Tuning an antibody Fv against a Patescibacteria DUF721 protein

The surface this binder covered was mostly helical, with a few loop residues, and mixed charged side chains with an exposed tyrosine and small nonpolar patches. It belongs to a DUF721 domain-containing protein from the Patescibacteria group. All structures and outcomes here were computed, and none came from an assay.

Target sequence, possibly one domain of the protein: MSLEPIRRFLPRAIQTAGIAEQVTAARVLFEAKQSLVRLWGEEKAAYVEMVSFAEGTLKIASRAGAALQELKMQTVRFQNDVNRVLGGKVVKKILLVNK

Starting Fv: VH: EVQLQQSGAELVRPGASVKLSCTASGFTFTFYDLHWVKQRPEQGLEWIGRIFPGLGDTRYAPKFQDKATITADTSSNTAYLQLSSLTSEDTAVYYCTRPLSFFSGPLGYWGQGTTLTVSS VL: DIQMTQTTSSLSASLGDRVTISCRASQDIYKNVNWYQQKPDGTVKLLIYYANKLHSGVPSRFSGSGSGTDYSLTISNLEQEDIATYFCQQTYKSPWTFGGGTKVEIK

A model of the two together, with the target as the first chain:
Amino acid sequence: MSLEPIRRFLPRAIQTAGIAEQVTAARVLFEAKQSLVRLWGEEKAAYVEMVSFAEGTLKIASRAGAALQELKMQTVRFQNDVNRVLGGKVVKKILLVNK
Amino acid sequence: EVQLQQSGAELVRPGASVKLSCTASGFTFTFYDLHWVKQRPEQGLEWIGRIFPGLGDTRYAPKFQDKATITADTSSNTAYLQLSSLTSEDTAVYYCTRPLSFFSGPLGYWGQGTTLTVSS
Amino acid sequence: DIQMTQTTSSLSASLGDRVTISCRASQDIYKNVNWYQQKPDGTVKLLIYYANKLHSGVPSRFSGSGSGTDYSLTISNLEQEDIATYFCQQTYKSPWTFGGGTKVEIK
């Protein structure tokens, strides 16, 4: 084995870790939207935006206060379905904000 | 109690326009979607679209995007369905309906229907 | 568009019969299906929502079941006032679509 394979492995490991972290955040937002579509249907889910995910907190926004109020009532079902698809307790808290 | 009172039957000629109304009472008008549904004889039910009066947002089935215009007047708690360039295919009963929850979903409350006849 | 298919357009049954009405979606709709009753006078009422939830005030002889693409409405003990047309509806994707309806008559 030459030294060339070792050098190639190191940058690749760093890239994979960075890519996985970025994909994980984007995947959480995507899967959260799809979970809400499964729970509420496309029309109702369209009233909210999946804004960001960081440190276990999923931030969700809407211009319609009634949508946030209804989501607050269903938070447990929603969070459980998202985490089921993600394969673990990834979403730990949901933050609801008005836009 | 929730009520949706629709305007009376209409008889119109092809090519004309018509505006049907649905007056709501017994709930906060700006908190719920209002939907319009078409029923032709022996054809079943077709969803036309909806409005959320709280934000003024509308959504239409693609089939109706160039046929129907849905509006609402929050001062009179009234939603409207305007149909343009009428043809015999527009002859139907038109229902306004409201979901059970704040937004879309199961349609728990229905108006009595308005019969539209397009005849030459 | 998601097509909702009720292959039985009408059926006749005797009072007291168990009647089952089927509805098939062209794709998975994740239980986002509702059932409506339309009386001969045109009056429409919600019976069942989210596949199997009984709406308030609806008699317990009505029930719903299904998942994925296959759903059904059951009337466990047919009564005279159940003469009506029954529609399924999906609310999973826009545009919302209805089944073609199943008319129930008493023999």
């Amino acid at each position: 084995m030459s030294l060339e394979p070792i050098r190639r492995f190191l940058p690749r490991a760093i890239q994979t870790a960075g890519i996985a972290e970025q994909v994980t955040a984007a995947r959480v937002l995507f899967e959260a939207k799809q979970s809400l579509v499964r729970l509420w249907g496309e029309e109702k889910a369209a009233y909210v935006e999946m804004v960001s995910f960081a440190e276990g907190t999923l931030k969700i926004a809407s211009r319609a206060g009634a949508a946030l109020q209804e989501l607050k009532m269903q938070t447990v079902r929603f969070q459980n379905d998202v985490n089921r698809v993600l394969g673990g307790k990834v979403v730990k808290k949901i933050l609801l904000v008005n836009k | 109690e929730v009520q949706l009172q629709q305007s009376g039957a209409e008889l119109v000629r092809p090519g004309a326009s018509v505006k049907l109304s649905c007056t709501a009472s017994g709930f906060t008008f700006t908190f719920y979607d209002l939907h319009w549904v078409k029923q032709r004889p022996e054809q079943g039910l077709e969803w036309i679209g909806r409005i959320f009066p709280g934000l003024g947002d509308t959504r239409y089935a693609p089939k109706f995007q160039d046929k129907a215009t849905i509006t609402a007047d929050t001062s009179s708690n009234t939603a409207y369905l305007q149909l343009s360039s009428l043809t015999s295919e527009d002859t139907a009963v038109y229902y306004c309906t409201r979901p059970l929850s704040f937004f879309s979903g199961p349609l728990g409350y229905w108006g009595q229907g308005t019969t539209l006849t397009v005849s030459s | 568009d998601i097509q909702m298919t009720q292959t039985t357009s009408s059926l006749s049954a005797s009072l007291g019969d168990r009647v089952t009405i089927s509805c098939r979606a062209s794709q998975d709709i994740y239980k986002n299906v509702n059932w409506y009753q339309q009386k001969p006078d045109g009056t429409v009422k919600l019976l069942i929502y989210y596949a199997n939830k009984l709406h308030s005030g609806v008699p317990s002889r009505f029930s719903g079941s299904g998942s994925g693409t296959d759903y059904s409405l059951t009337i466990s003990n047919l009564e005279q006032e159940d003469i009506a047309t029954y529609f399924c509806q999906q609310t999973y994707k826009s545009p919302w679509t209805f089944g073609g309806g199943t008319k129930v008559e008493i023999k």

Numbering runs sequentially along each chain. Residues marked heavy or light are the binder's. At the start, the heavy chain covered target Glu43, Lys44, Tyr47 and the stretch from Arg63 to Glu70, while the light chain lay over target Val37, Arg38, Glu42 and Glu43. Each mutant was built on the running best, initially this Fv.

Against the running best, the heavy Arg59→Lys + light Asn32→Gln mutant roughly tied on predicted affinity. Heavy Arg59 had packed against target Glu43, which lysine only grazed. Light Asn32 had hydrogen-bonded to the backbone of target Arg38, and the longer glutamine found no steady partner. The thinner contacts had little net effect, and neither edit was kept.

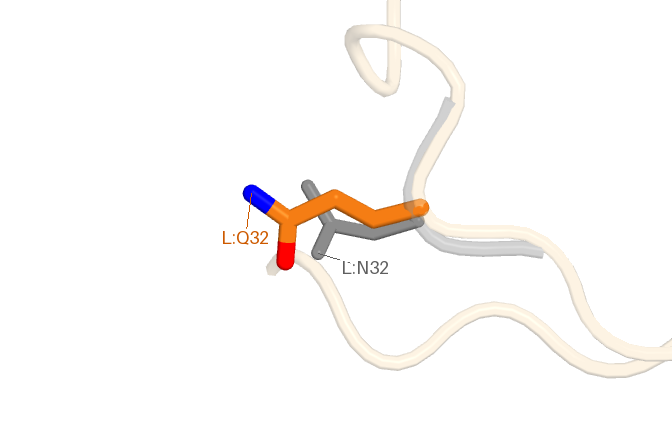
Light Asn32→Gln, with the old binder overlaid on the new pose, the old side chain gray and the new orange; target residues, blue in these close-ups, are too distant to appear here. Each close-up shows one of several predicted models, with close polar atoms joined by dashes; the description keeps to bonds found in a majority of the models.

Heavy Ser104→Thr was predicted to bind worse than the running best. This CDR-H3 serine had no steady target contact, yet adding one methyl group left the complex without a reliable pose. Contacts did not explain the loss, though the loop may have had little room there.

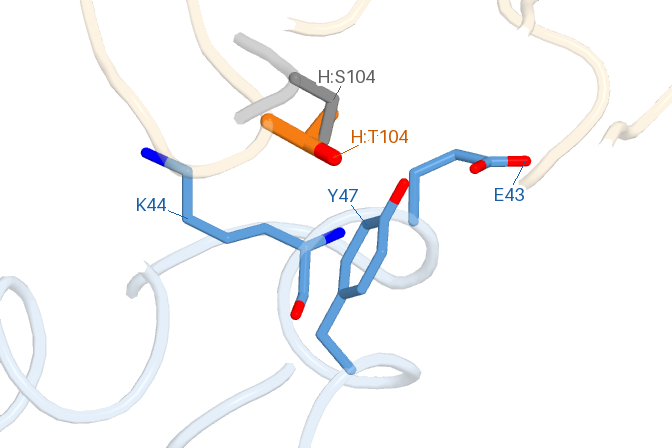
Heavy Ser104→Thr, overlaid on the earlier pose, with target Glu43, Lys44 and Tyr47.

The heavy Ser101→Thr + light Tyr92→Phe mutant was expected to associate about as readily as the running best. Heavy position 101 gave up its hydrogen bond to target Glu70. Light Phe92 kept the packing on target Val37 and the backbone-to-backbone hydrogen bond with target Glu42, neither of which needed tyrosine's hydroxyl. The starting Fv stayed.

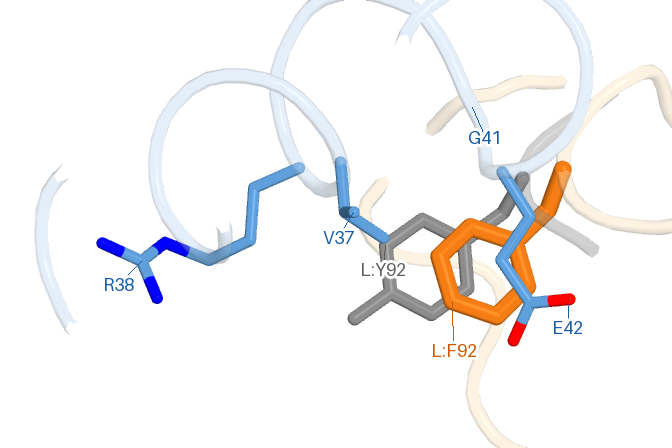
Light Tyr92→Phe with target Val37, Arg38, Gly41 and Glu42.

In the model, heavy Asp33→Trp + light Trp96→Arg appeared to leave the binder worse at binding. Heavy Asp33 had only brushed target Tyr47, while light Trp96 had packed on target Glu43. No dependable pose emerged. Added bulk at one site or the lost ring at the other could have been responsible.

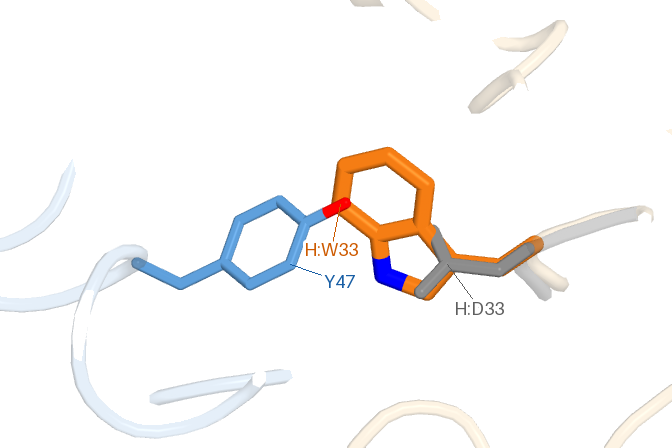
Heavy Asp33→Trp, overlaid on the earlier pose, with target Tyr47.

The heavy Phe103→Leu mutant won on predicted affinity by a wide margin and became the running best. At this CDR-H3 position, phenylalanine had packed on target Lys44 and Ala67, whereas leucine lay against target Tyr47, Ala66 and Ala67. Heavy Arg50 stopped packing on target Tyr47. A smaller, branched hydrophobe probably fitted this alanine-lined patch better than a flat ring.

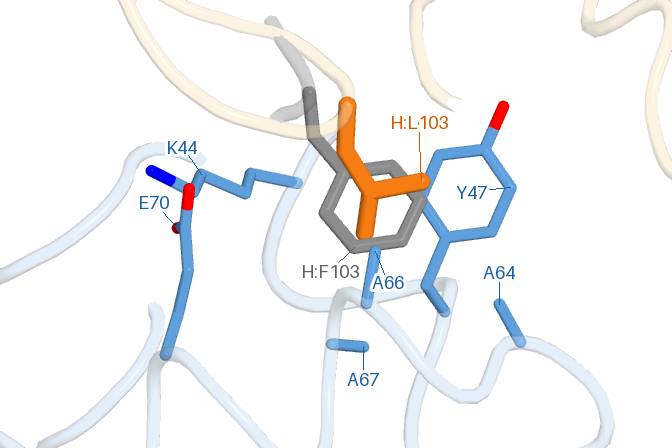
Heavy Phe103→Leu with target Lys44, Tyr47, Ala64, Ala66, Ala67 and Glu70.

Versus the new running best, heavy Leu55→Gln + heavy Ser104→Tyr was computed to bind far worse. Heavy Leu55 had packed on target Arg63, and heavy Ser104 by then packed on target Lys44. Both replacements made only glancing contact, and heavy Phe52 lost its packing on target Tyr47. Either a polar group at 55 or bulk at 104 might have loosened the fit.

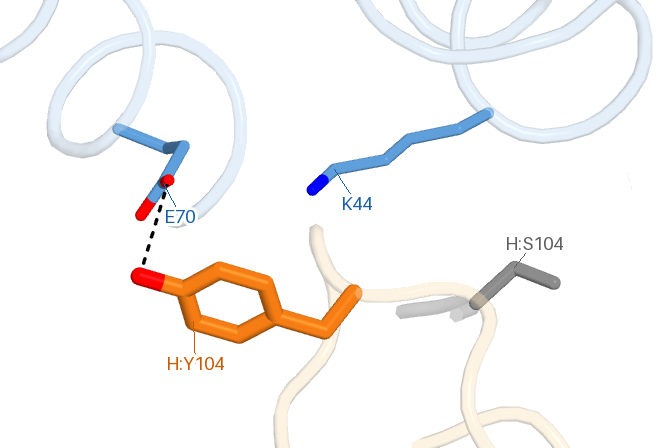
Heavy Ser104→Tyr, with the old binder overlaid on the new pose, beside target Lys44 and Glu70.

The heavy Asp33→Asn mutant was predicted to associate less readily than the running best. Both side chains hydrogen-bonded to target Tyr47, which suggests that the negative charge mattered, perhaps because target Lys44 was nearby. Elsewhere, heavy Arg59 stopped packing on target Glu43, and light Lys53 came near the like-charged target Arg77.

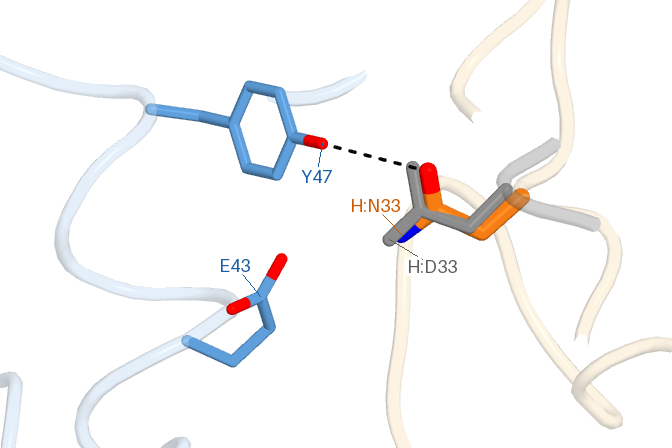
Heavy Asp33→Asn with target Glu43 and Tyr47.

Heavy Arg50→Tyr + light Asn32→Glu left the binder far worse at binding in the model. Heavy Arg50 had formed a salt bridge with target Glu43 and a hydrogen bond to target Tyr47, and light Asn32 had bonded to the backbone of target Arg38. With no trustworthy pose for the mutant, the cause stayed unclear.

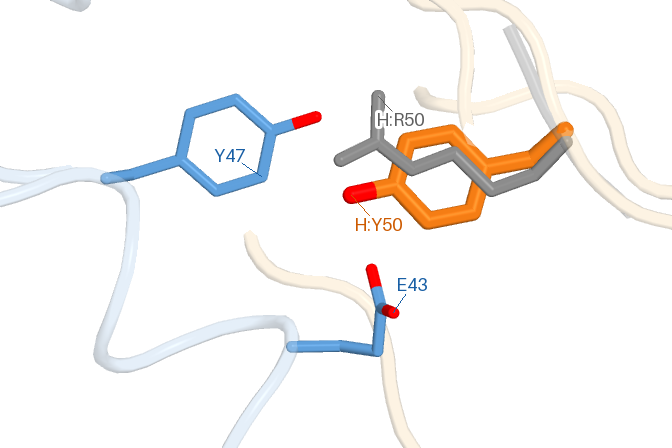
Heavy Arg50→Tyr, overlaid on the earlier pose, with target Glu43 and Tyr47.

Against the running best, heavy Arg50→Glu + light Tyr92→Trp lost on predicted affinity. The salt bridge to target Glu43 gave way to two neighboring negative charges. Light Trp92 held neither of tyrosine's contacts with target Val37 and Glu42, and the pose shifted. Repulsion and an oversized ring were both plausible causes.

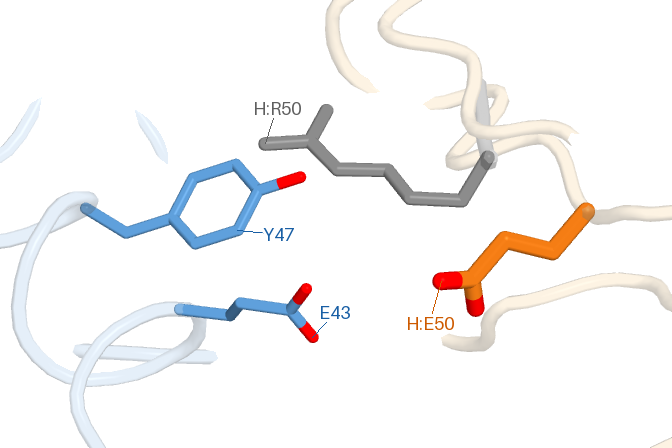
Heavy Arg50→Glu with target Glu43 and Tyr47.

Heavy Phe31→Leu + heavy Ser104→Pro was computed to bind far worse, and its pose was uncertain. Heavy Phe31 had only skimmed target Ala66, while heavy Ser104 had packed on target Lys44. Proline may have distorted CDR-H3, though its effect was not isolated.

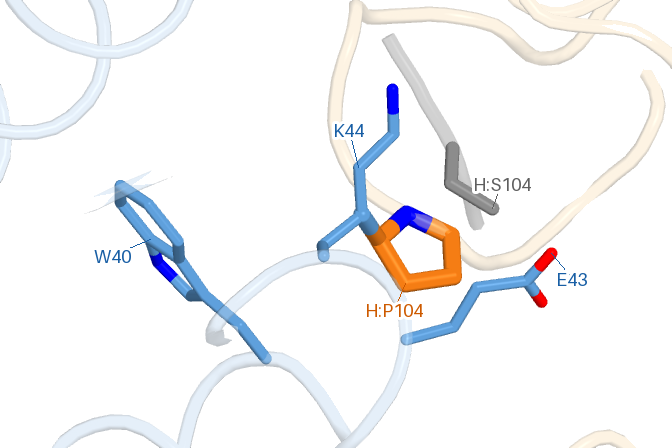
Heavy Ser104→Pro with target Trp40, Glu43 and Lys44.

The heavy Ser101→Trp + light Tyr30→Ala mutant was expected to associate much less readily than the running best. It removed the hydroxyl that bonded to target Glu70 and the ring that packed on target Arg38, and no convincing pose remained. Crowding at the first site or an empty space at the second could account for that.

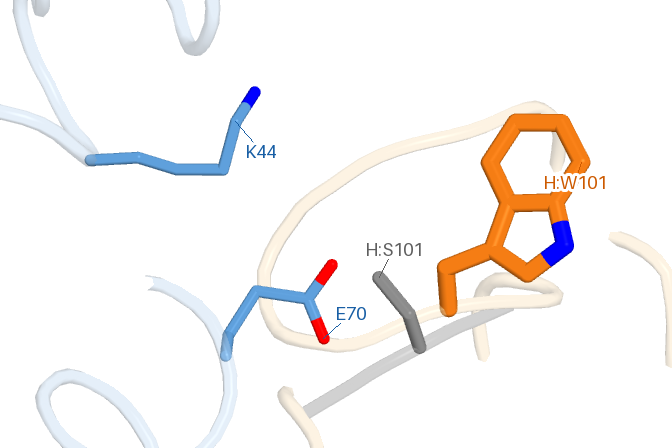
Heavy Ser101→Trp with target Lys44 and Glu70.

In the model, heavy Phe31→Asn + heavy Gly108→Ala improved binding, and both edits were carried forward. Heavy position 31 still only skimmed target Ala66, and 108 had no steady contact before or after, so the benefit was presumably indirect. Heavy Arg50 regained packing on target Tyr47 but lost its salt bridge to target Glu43. That glutamate also exchanged packing from heavy Arg59 for packing from heavy Ser104.

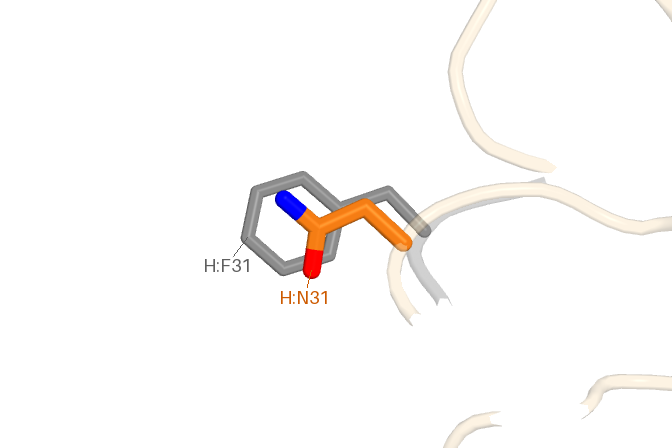
Heavy Phe31→Asn, with no target residue near enough to draw.

The heavy Arg50→Val + heavy Gly105→Pro mutant won on predicted affinity and became the running best. Valine gave up arginine's contacts with target Tyr47 and merely grazed target Glu43, but heavy Arg59 now packed on that glutamate and hydrogen-bonded to the tyrosine. Proline packed on target Trp40 and Lys44, where glycine had made no steady contact. Heavy Asp33 traded its contacts with target Tyr47 for a salt bridge to target Lys44, which lost a hydrogen bond from heavy Ser101. Valine may have made room while proline added nonpolar surface and stiffened the loop, but neither was tested alone.

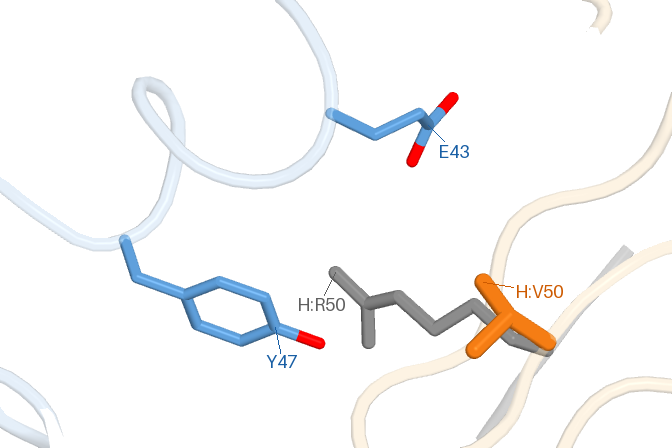
Heavy Arg50→Val with target Glu43 and Tyr47.

Versus that running best, heavy Ser104→Arg + light Asn32→Lys was predicted to bind far worse. Serine had lightly touched target Lys44 and Glu70, while arginine held nothing steadily. Lysine lost asparagine's bond to the backbone of target Arg38, and light Tyr30 stopped packing on that residue. Long cations probably suited neither site, since each had a basic target residue close by.

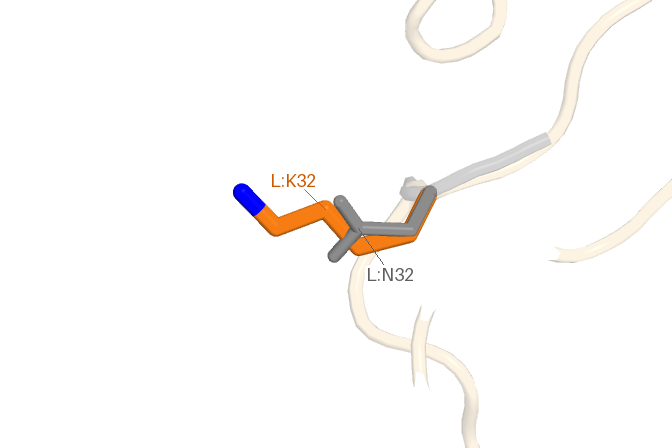
Light Asn32→Lys, with the old binder overlaid on the new pose and no target residue near enough to draw.

The heavy Leu34→Ile mutant was expected to associate about as readily as the running best and was not kept. Neither isomer made steady contact with the target from this CDR-H1 position, and heavy Pro99 lost its packing on target Lys44 at no evident cost.

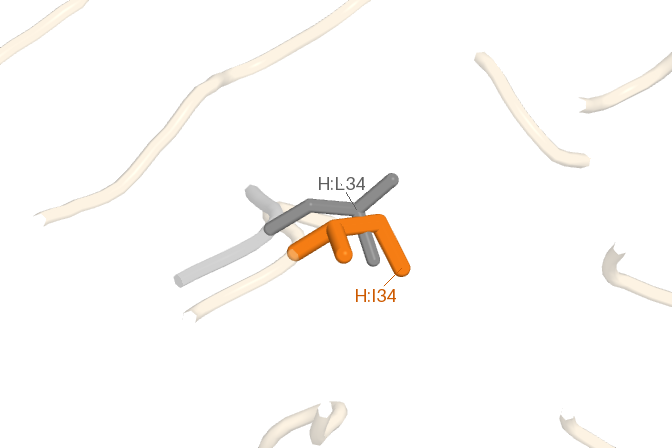
Heavy Leu34→Ile, with no target residue near enough to draw.

Heavy Leu55→Tyr + light Tyr50→Asp left modelled binding about the same. Heavy Tyr55 kept the packing on target Arg63 and Ala64 and added a hydrogen bond to the arginine's backbone. Light Asp50 lost tyrosine's faint contacts with target Arg38, Leu39 and Arg77, while light Trp96 gained packing on target Lys44. Gains and losses may have cancelled, and the running best stood.

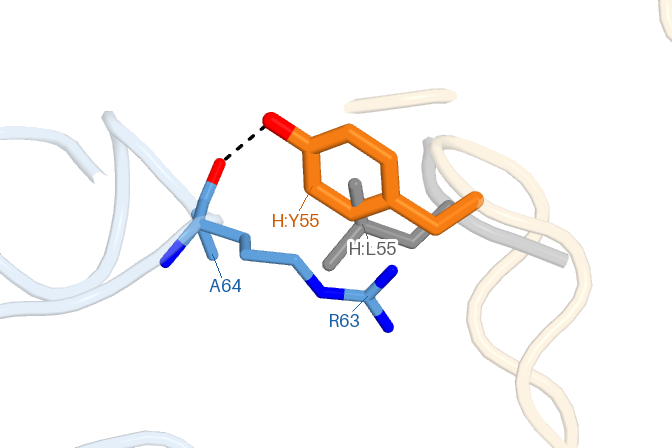
Heavy Leu55→Tyr with target Arg63 and Ala64.

The best design overall carried heavy Phe31→Asn + Arg50→Val + Phe103→Leu + Gly105→Pro + Gly108→Ala, with the light chain unchanged. It was predicted to bind far better than the start, with a confidently modelled interface.

Final Fv: VH: EVQLQQSGAELVRPGASVKLSCTASGFTFTNYDLHWVKQRPEQGLEWIGVIFPGLGDTRYAPKFQDKATITADTSSNTAYLQLSSLTSEDTAVYYCTRPLSFLSPPLAYWGQGTTLTVSS VL: DIQMTQTTSSLSASLGDRVTISCRASQDIYKNVNWYQQKPDGTVKLLIYYANKLHSGVPSRFSGSGSGTDYSLTISNLEQEDIATYFCQQTYKSPWTFGGGTKVEIK

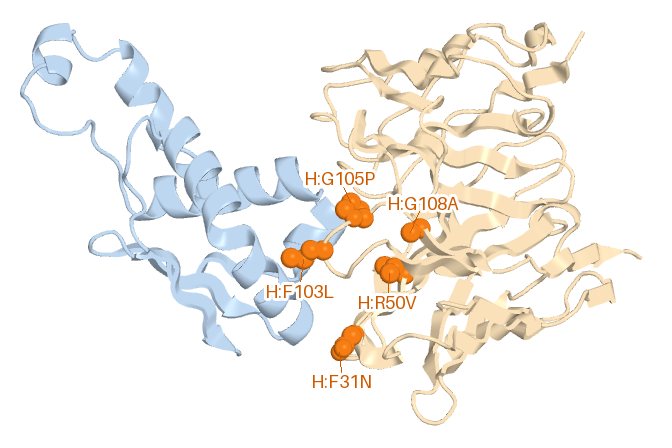
The whole final complex, with the target pale blue, the binder pale orange and side chains that differ from the start as orange spheres.

For this target, the predictions favor a nonpolar CDR-H3 core. Heavy Phe102 covered target Tyr47, Ala64, Ala66 and Ala67, heavy Leu103 reached target Trp40, Lys44, Ala67 and Glu70, and heavy Pro105 lay on target Trp40 and Lys44. Leucine at 103 had the clearest individual support. Around that core they favor complementary charges, with heavy Asp33 facing target Lys44, heavy Asp57 facing target Arg63 and heavy Arg59 facing target Glu43. They also favor small side chains at heavy 50 and 101, and leucine or tyrosine at heavy 55. On the light side, the favored arrangement had Tyr30 and Asn32 at target Arg38, tyrosine or phenylalanine at 92 over target Val37, and Ser94 and Trp96 at target Glu43.

The predictions argue against neutralizing heavy Asp33 or replacing heavy Ser104, since every mutant that did so fell behind. On evidence from paired edits only, they also disfavor tyrosine or glutamate at heavy 50, a charge at light 32, and tryptophan at heavy 101 or light 92.